# An antibody Fv against ribosomal protein uS4

The surface this binder covers is a group of short strands and their flanking loops in the C-terminal part of small ribosomal subunit protein uS4, from an unclassified Candidatus Peregrinibacteria bacterium. It mixes acidic and basic side chains with exposed backbone and some nonpolar patches.

Target sequence: MGRYTGPICRLCRREGVQLCNKHKCASVKRNFPPGMHGKDTHGKKSDYNKQLREKQKARRIFGISEKQMQKYYDKATASKEESGAQLVRQMEYRFDNIVFRSGIATTRRQARQFVAHGLLSLNGKRINVPSVQLKEGDTFEVRAKNKSMPLFVGFDKRKFITPKWLSLDAAQLSGKVIGKAEKEDLEPFIVPEMIIEFYSR

Starting Fv: VH: DVQLQESGPSLVKPSQTLSLTCSVTGDSITINTGSWIRKFPGNRLEYMGYVFSPDNAKYNPSLKSRISITRDTSKNQYYLDLNSVTTEDTATYYCANITLTYWGQGTLVTVSA VL: DIVLTQSPATLSVTPGNSVSLSCRASQSVSNKLHWYQQKSHESPRLLIKYAGIRESGIPSRFRGRGRGTRFRLSINSVETEDFGMYFCQQDSSSHYTFGGGTKLEIK

The two are predicted to dock like this:
Amino acid sequence: MGRYTGPICRLCRREGVQLCNKHKCASVKRNFPPGMHGKDTHGKKSDYNKQLREKQKARRIFGISEKQMQKYYDKATASKEESGAQLVRQMEYRFDNIVFRSGIATTRRQARQFVAHGLLSLNGKRINVPSVQLKEGDTFEVRAKNKSMPLFVGFDKRKFITPKWLSLDAAQLSGKVIGKAEKEDLEPFIVPEMIIEFYSR
Amino acid sequence: DVQLQESGPSLVKPSQTLSLTCSVTGDSITINTGSWIRKFPGNRLEYMGYVFSPDNAKYNPSLKSRISITRDTSKNQYYLDLNSVTTEDTATYYCANITLTYWGQGTLVTVSA
Amino acid sequence: DIVLTQSPATLSVTPGNSVSLSCRASQSVSNKLHWYQQKSHESPRLLIKYAGIRESGIPSRFRGRGRGTRFRLSINSVETEDFGMYFCQQDSSSHYTFGGGTKLEIK
């Protein structure tokens, strides 16, 4: 039970920003988190509480467990690179997240389902593990037998912005990791320094 | 159908800059990446590099000091500049997409005095 | 650099016979080894991707196999349109490299 499993538009509403690829996301119409009056609880925000909430936000956005987040933290702090950016890269490089970033899926939950159901290949092989991390040079593709599914019809006519570290061939429903996700390419709605501080306590 | 076409001079003098353009045509094409490859006399192919954003490219290390690959998405074009050429840069130059599945027709560039 | 060594450099064959072309990598490229054909005055054409997957429209007489450092391209019953250059190419890193090529020519 370690990841967010609720409706996707509720996630956008909870975080107060559009986190999906949908044109008409519910977060555009409403500014308040679901299940709340839309106001902060005054006087209860400590540095610890802010750090905890940021860590929980990152887990909800990427759909990962606490165990996975701890693992990514450990890898990020062991790296020679700046730990905050490296933490987010661990999550950005997940196969399910990359399927989302490419625009092939409209939400990260849908992207996870696409991967888990074996709809895609990675480097020519069917891979159904959403948490597999891709690296520069890896290529992914909707498998040929699945390209005619209604989910993918008209994909080449959709407008979306692919991150500069990914190359997408919309006609083939395929993509390639072509560079490093630089700091400006990372999920903008996460303050990773707060998460680093949370785990360094 | 995706089509790529190289254009530029067929003759360049040593020490000058070789400048080539790749024009991409086809329905629903948005260029965000593009590659340059060259074939020397003797049939040796060399991958030169690719561009994936206005300020981001990856280059063959042997060319890094004198190569620039750039793009203009509004024109559906990307470009090769190779500085300080010598006769050893005489080759047929191809543009291609990043997975090397779509290739231009190639353009022969001769470097001679 | 990952060096790809193709052998033989030239292969003379009578149409109807079968051939096998070799590509050896200086270090493992896993399955990220691809085969291209280039006929006279044409651009390279992708034949086989990921060591063994034929590109759409490529005749079944072309077959690839291999993994790691050793790869082969087989052409069963060579046809006259098959003569030309064959290159292996790897993209296991951002610095793509090609093999030196094998010239397939009529005997």

Every structure and outcome here comes from a prediction model, with nothing measured in a lab. Binder residues are marked HC (heavy chain) or LC (light chain), and unmarked residues belong to the target. Numbering runs sequentially along each chain and follows no antibody scheme. Each variant is built on and compared with the working design, the best one up to that point.

## CDR-H3, CDR-H2 and the target's strands

The first variant is HC Thr99Phe, in CDR-H3, where the threonine only grazes Lys176. Versus the starting design, it is predicted to bind far better, and it becomes the working design. The ring lies against Thr139, Ser167, Asp169, Gly175 and Lys176. Glycine has no side chain, so Gly175 probably leaves a shallow hollow in the strands that a flat ring can cover and threonine cannot reach.

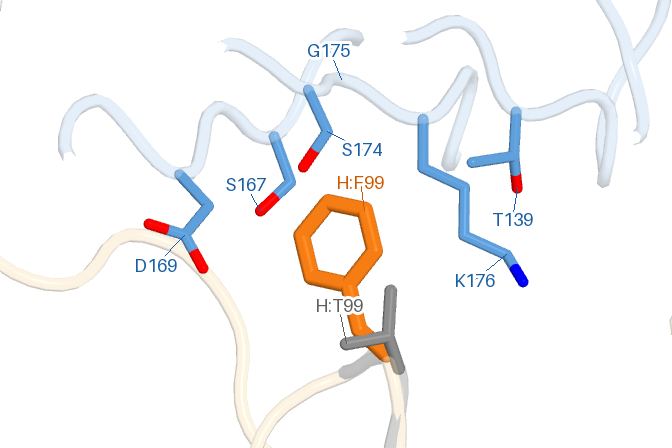
HC Thr99Phe near Thr139, Ser167, Asp169, Gly175 and Lys176, with the old side chain gray, the new one orange and target residues blue. In every panel, a dashed line is a polar contact in that particular model; the description keeps to bonds found in a majority of the models.

Next come HC Tyr50Trp, HC Ser53Leu and LC Asp91Gly together. HC Tyr50 hydrogen-bonds to Glu136 and the Ile178 backbone while packing on Ile178, HC Ser53 touches Lys164, and LC Asp91 forms a salt bridge with Lys176. The short version: likely much worse binding. The model finds no reliable placement for the Fv. Losing the tyrosine hydroxyl, losing the salt bridge and adding bulk are all plausible causes.

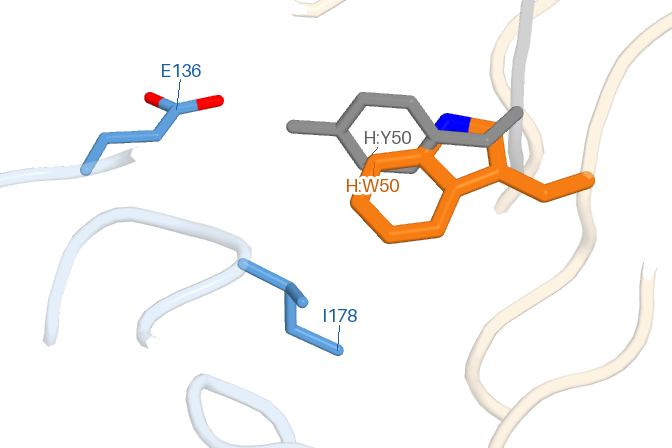
HC Tyr50Trp with Glu136 and Ile178.

HC Phe99Tyr adds a hydroxyl to the ring that covers Gly175 and its neighbors. This makes the binder bind much worse in the prediction, again without a trustworthy pose. A hydroxyl may be awkward to accommodate in this spot, though there are no contacts to confirm that.

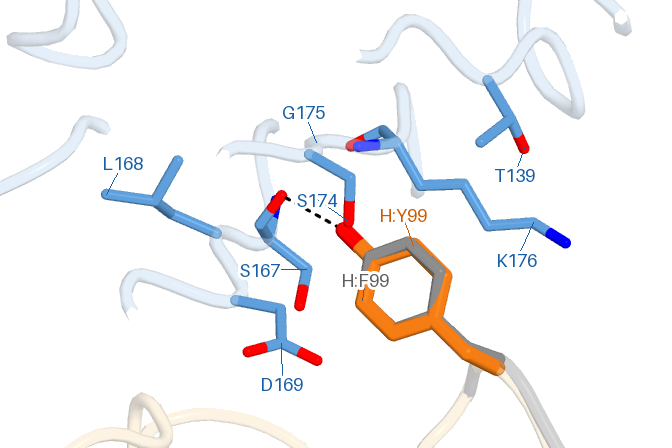
HC Phe99Tyr with Thr139, Ser167, Asp169, Gly175 and Lys176.

## The polar contacts around the strands

HC Ile29Lys changes a CDR-H1 residue with no consistent target contact. The substitution has a roughly neutral influence on predicted binding and is not kept. The lysine rests against Arg158 and hydrogen-bonds to its backbone, but an exposed bond made by a flexible side chain may be worth little.

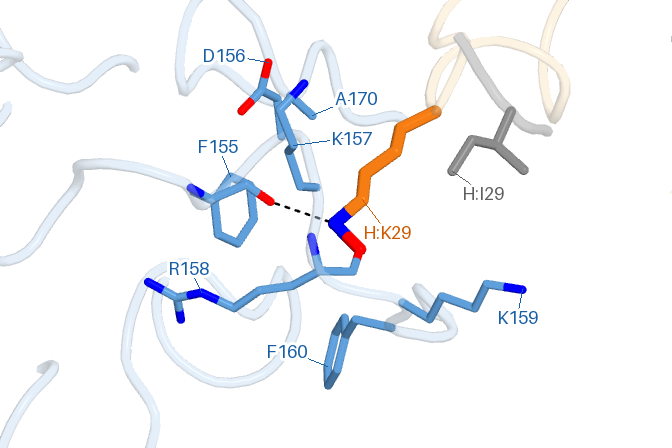
HC Ile29Lys near Asp156, Arg158 and Ala170, with the old binder laid onto the new pose.

Another variant combines HC Ser53Gly, LC Tyr50Phe and LC Asp91Ala. The serine touches Lys164, the tyrosine packs on Asn123 and Gly124 and hydrogen-bonds to Thr139, and the aspartate pairs with Lys176. Versus the working design, the trio is predicted to bind far worse. No dependable pose emerges. Both variants that remove LC Asp91 fare this way, which suggests its salt bridge matters, but both also change HC Ser53 and a tyrosine.

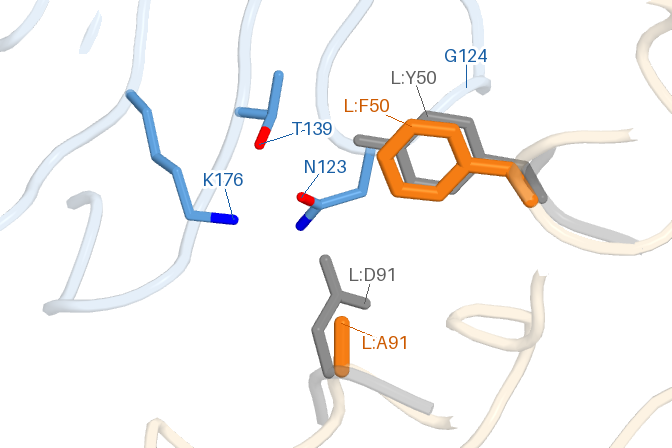
LC Tyr50Phe and LC Asp91Ala with Asn123, Gly124, Thr139 and Lys176, the variant laid onto the earlier design's pose.

HC Lys58Asn, LC Lys32Asn and LC Tyr96Glu also arrive as a set. The lysines form salt bridges with Glu136 and Asp138 respectively, and the tyrosine hydrogen-bonds to Lys176. In short, expect much worse binding. The model cannot settle on a complex. Removing two positive charges and adding a negative one probably suits this acidic stretch poorly, though no single substitution can be blamed.

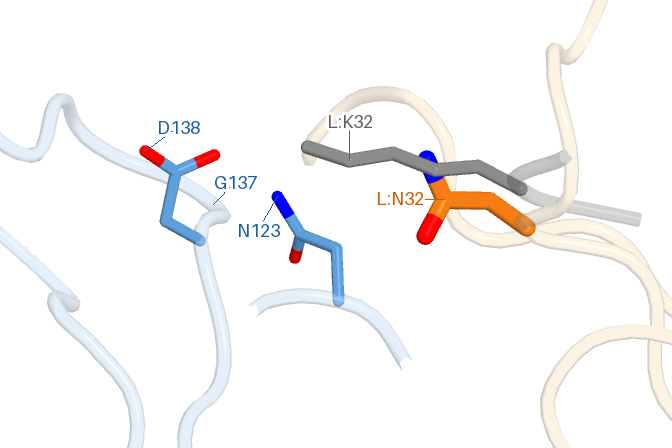
LC Lys32Asn with Asn123, Gly137 and Asp138.

HC Ile29Lys returns, now with HC Lys58Arg. The isoleucine has no lasting contact, while the CDR-H2 lysine packs and pairs with Glu136. The pair makes the binder bind better in the model, and both are carried forward. HC Arg58 keeps the salt bridge, HC Lys29 makes no steady contact this time, and HC Phe99 additionally touches Leu168. Since HC Ile29Lys alone is neutral, the gain probably comes from the arginine or the combination. A guanidinium group can engage a carboxylate with two hydrogen bonds, which may help.

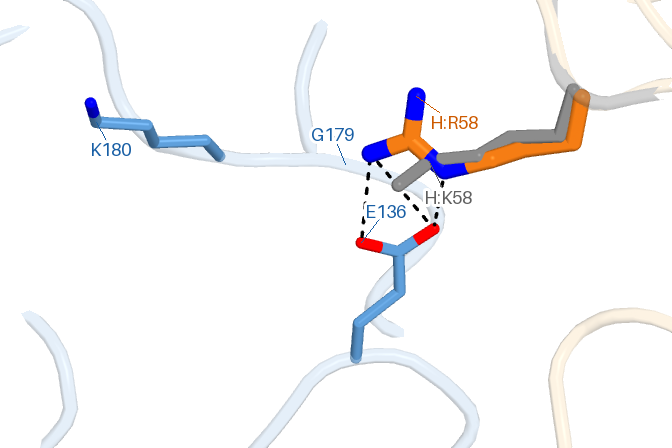
HC Lys58Arg with Glu136, Gly179 and Lys180.

The next set is HC Asn32Asp, HC Gly34Val and HC Asn56Arg. HC Asn32 hydrogen-bonds to Ser167 and the Leu166 backbone, HC Gly34 makes no regular contact, and HC Asn56 just brushes Glu182. Together they favor predicted binding, and all three join the working design.

HC Asp32 keeps a bond to Ser167, packs against it and switches its backbone partner to Leu168. HC Arg56 lies against Glu182 and forms a salt bridge with Asp185, a natural match for that acidic edge. HC Val34 stays off the target, so any effect is presumably indirect. Elsewhere, HC Lys29 gains a backbone-to-backbone bond with Ala170 and HC Asp27 comes close to the like-charged Asp156, while HC Thr33 loses Ile178 and HC Tyr50 loses Glu136. The credit belongs to the set as a whole.

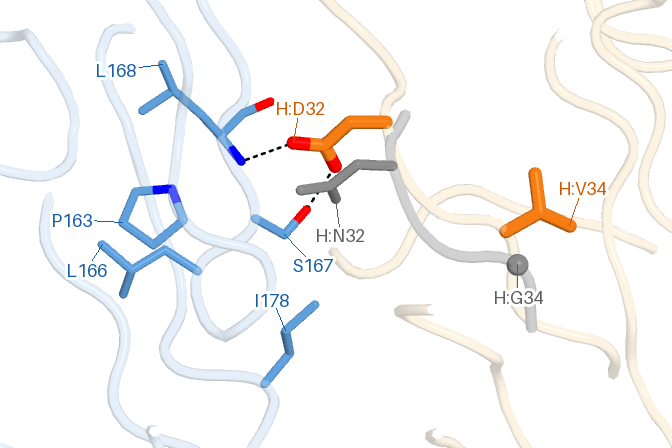
HC Asn32Asp and HC Gly34Val with Leu166, Ser167, Leu168 and Ile178.

## The patches at Gly175 and Ile178

HC Lys29Ile and HC Phe99Thr restore two starting residues. At this stage the lysine bonds to the backbones of Arg158 and Ala170, and the ring covers Thr139, Asp169, Gly175 and Lys176. Versus the working design, the double reversion is predicted to bind worse. The isoleucine has no stable contact and the threonine hardly reaches Lys176, although HC Tyr102 picks up a hydrogen bond to Asp169. Given the first variant, the missing ring is the likelier cause.

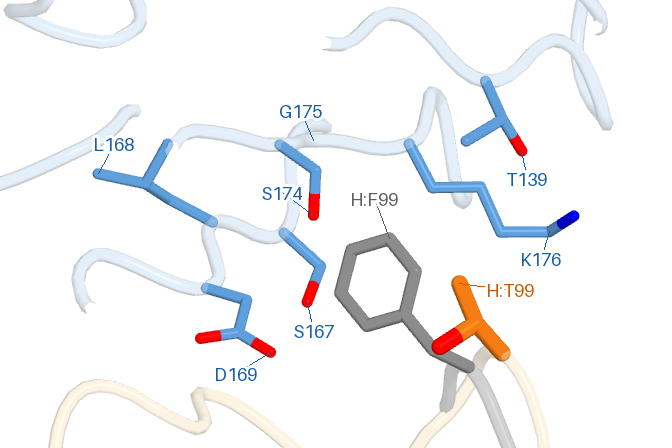
HC Phe99Thr with Thr139, Asp169, Gly175 and Lys176.

HC Phe99Val replaces that same ring over Gly175 with a branched aliphatic side chain. The short version: likely far worse binding. Valine only skims Lys176, and the bond between HC Lys29 and Ala170 disappears. Being hydrophobic is apparently not enough without the reach and flat face of a ring.

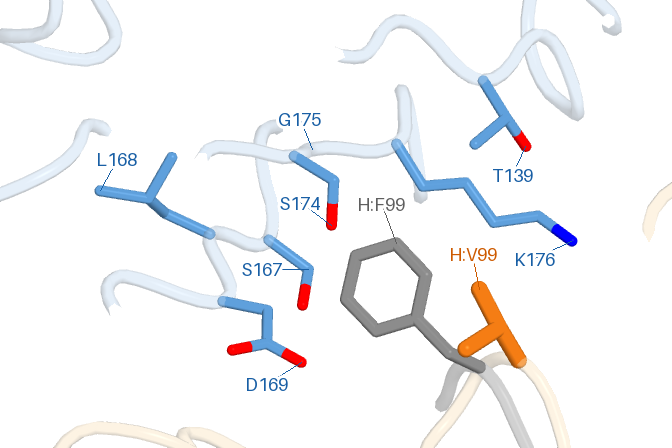
HC Phe99Val with Thr139, Asp169, Gly175 and Lys176.

HC Ser53Asp, HC Phe99Tyr and LC Ser94Asn come together. HC Ser53 touches Lys164, the ring sits over Gly175, and LC Ser94 packs on and hydrogen-bonds to Glu136. These substitutions make the Fv bind worse, as modelled.

HC Asp53 adds a salt bridge to Lys164, and LC Asn94 adds bonds to the backbones of Gly137, Val177 and Ile178. HC Tyr99 keeps the ring's packing and bonds to the Ser167 backbone, so tyrosine can fit here. The only bond lost is between LC Tyr50 and Thr139, and the contacts do not really explain the decline. The hydroxyl at HC 99 is a suspect given its earlier result, perhaps because burying a polar group costs more than its bond repays.

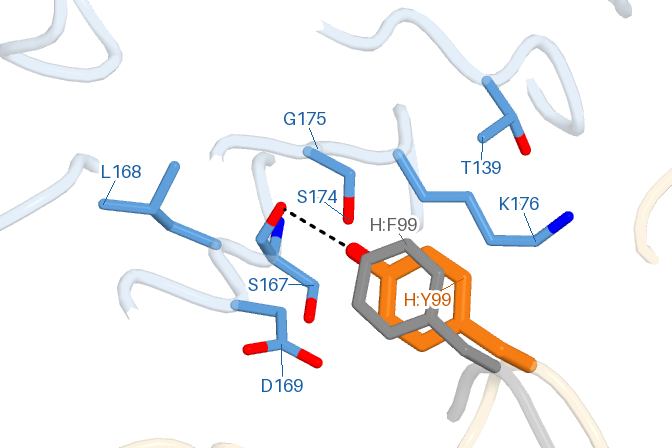
HC Phe99Tyr with Thr139, Ser167, Asp169, Gly175 and Lys176.

HC Phe52Ser changes a CDR-H2 ring that packs on Ile178 and Gly179. The substitution disfavors binding in the prediction. Serine makes only glancing contact with Lys164 and Ile178, and HC Ser53 loses Lys164. CDR-H1 trades contacts too: HC Thr30 gains Ala170 and Ala171 and HC Thr33 bonds to Ser167, while HC Lys29 loses its Ala170 bond. These gains apparently cannot make up for uncovering a nonpolar patch.

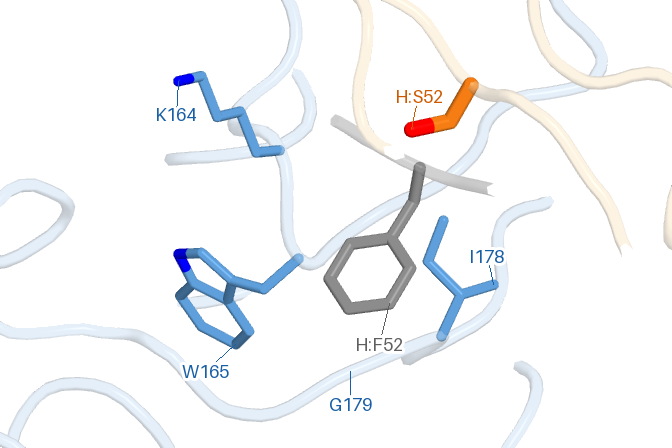
HC Phe52Ser with Lys164, Ile178 and Gly179.

HC Phe99Gly removes the side chain over Gly175, and its partner LC Tyr96Ile replaces a tyrosine that by now scarcely meets Lys176. Versus the working design, this variant is expected to bind far worse. Glycine holds no contact, isoleucine stays marginal, the Fv shifts on the target, and HC Lys29 loses its bond to Ala170. That fits an anchoring role for HC Phe99, although the LC substitution may contribute.

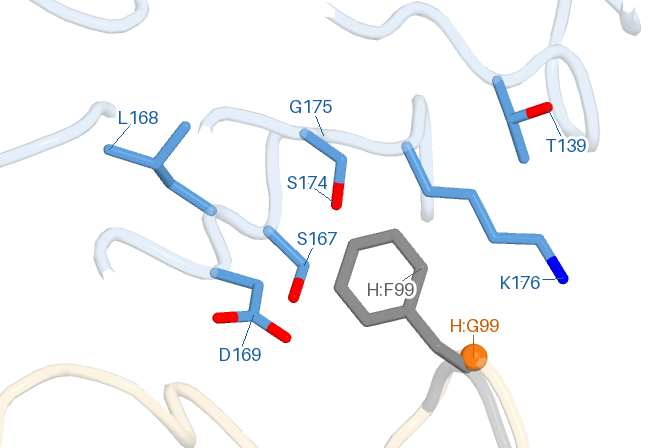
HC Phe99Gly with Thr139, Asp169, Gly175 and Lys176.

## The flanks at CDR-H1 and CDR-L2

HC Thr30Lys is paired with LC Tyr50Thr. The threonine lightly touches the stretch from Leu168 to Ala171, while the tyrosine lies on Asn123 and Gly124 and bonds to Thr139. In brief, binding is likely worse. HC Lys30 remains peripheral and LC Thr50 keeps only Gly124. HC Ile98 also loses Lys176, and HC Lys29 its Ala170 bond. The lost tyrosine contacts are the most obvious explanation, but they are not tested alone.

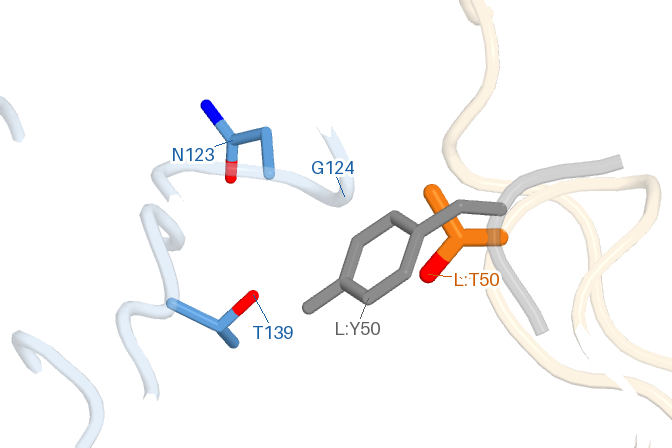
LC Tyr50Thr with Asn123, Gly124 and Thr139.

HC Asp27Asn and HC Asp32Thr neutralize two CDR-H1 charges, one near Asp156 and the other bonded to Ser167 and the Leu168 backbone. They make the binder bind about the same in the model and are not kept. HC Asn27 swaps the charge repulsion for a hydrogen bond to Asp156, and HC Thr32 preserves both bonds. HC Thr33 gains contacts with Ser167 and Ile178, and HC Tyr102 with Asp169. The repulsion is probably mild and the charge at HC 32 dispensable, unless the two effects cancel.

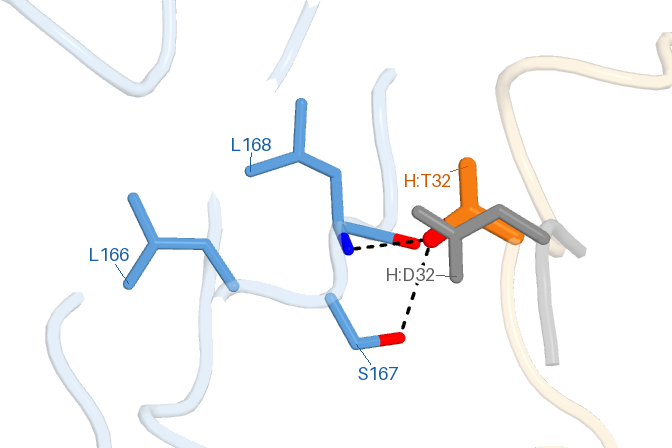
HC Asp32Thr with Leu166, Ser167 and Leu168.

## What this surface wants from a binder

The best design overall carries HC Ile29Lys, Asn32Asp, Gly34Val, Asn56Arg, Lys58Arg and Thr99Phe. It is predicted to bind far better than the start, with a confidently modelled interface.

Best design: VH: DVQLQESGPSLVKPSQTLSLTCSVTGDSKTIDTVSWIRKFPGNRLEYMGYVFSPDRARYNPSLKSRISITRDTSKNQYYLDLNSVTTEDTATYYCANIFLTYWGQGTLVTVSA VL: DIVLTQSPATLSVTPGNSVSLSCRASQSVSNKLHWYQQKSHESPRLLIKYAGIRESGIPSRFRGRGRGTRFRLSINSVETEDFGMYFCQQDSSSHYTFGGGTKLEIK

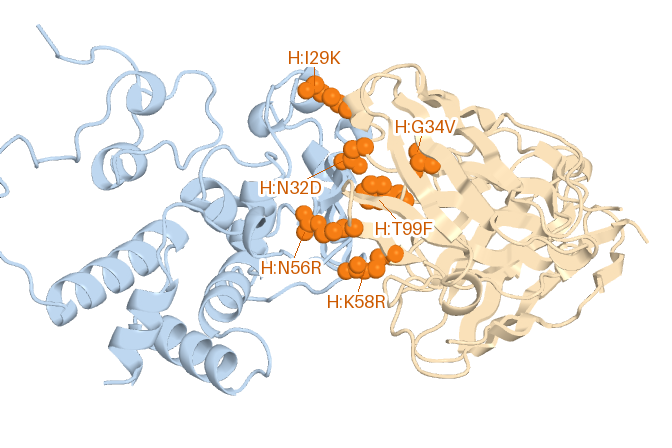
The whole final complex, with the target pale blue, the binder pale orange and side chains that differ from the start as orange spheres.

The predictions most clearly favor phenylalanine at HC 99, over Gly175 and Lys176, and a ring at HC 52 against Ile178 and Gly179. Around these they favor complementary charges: arginine at HC 56 for Asp185 and at HC 58 for Glu136, lysine at LC 32 for Asp138, and aspartate at LC 91 for Lys176. HC 32 appears to need a small hydrogen-bonding side chain for Ser167 and the Leu168 backbone, and the tyrosines at HC 50 and LC 50 look worth keeping. Support for these charged and polar positions comes from combined substitutions, so it is less certain.

The predictions argue against small residues or tyrosine at HC 99, against shrinking the other contact rings, and against stripping out salt bridges. Extra hydrogen bonds, especially at the edge of the interface, do not reliably improve predicted binding.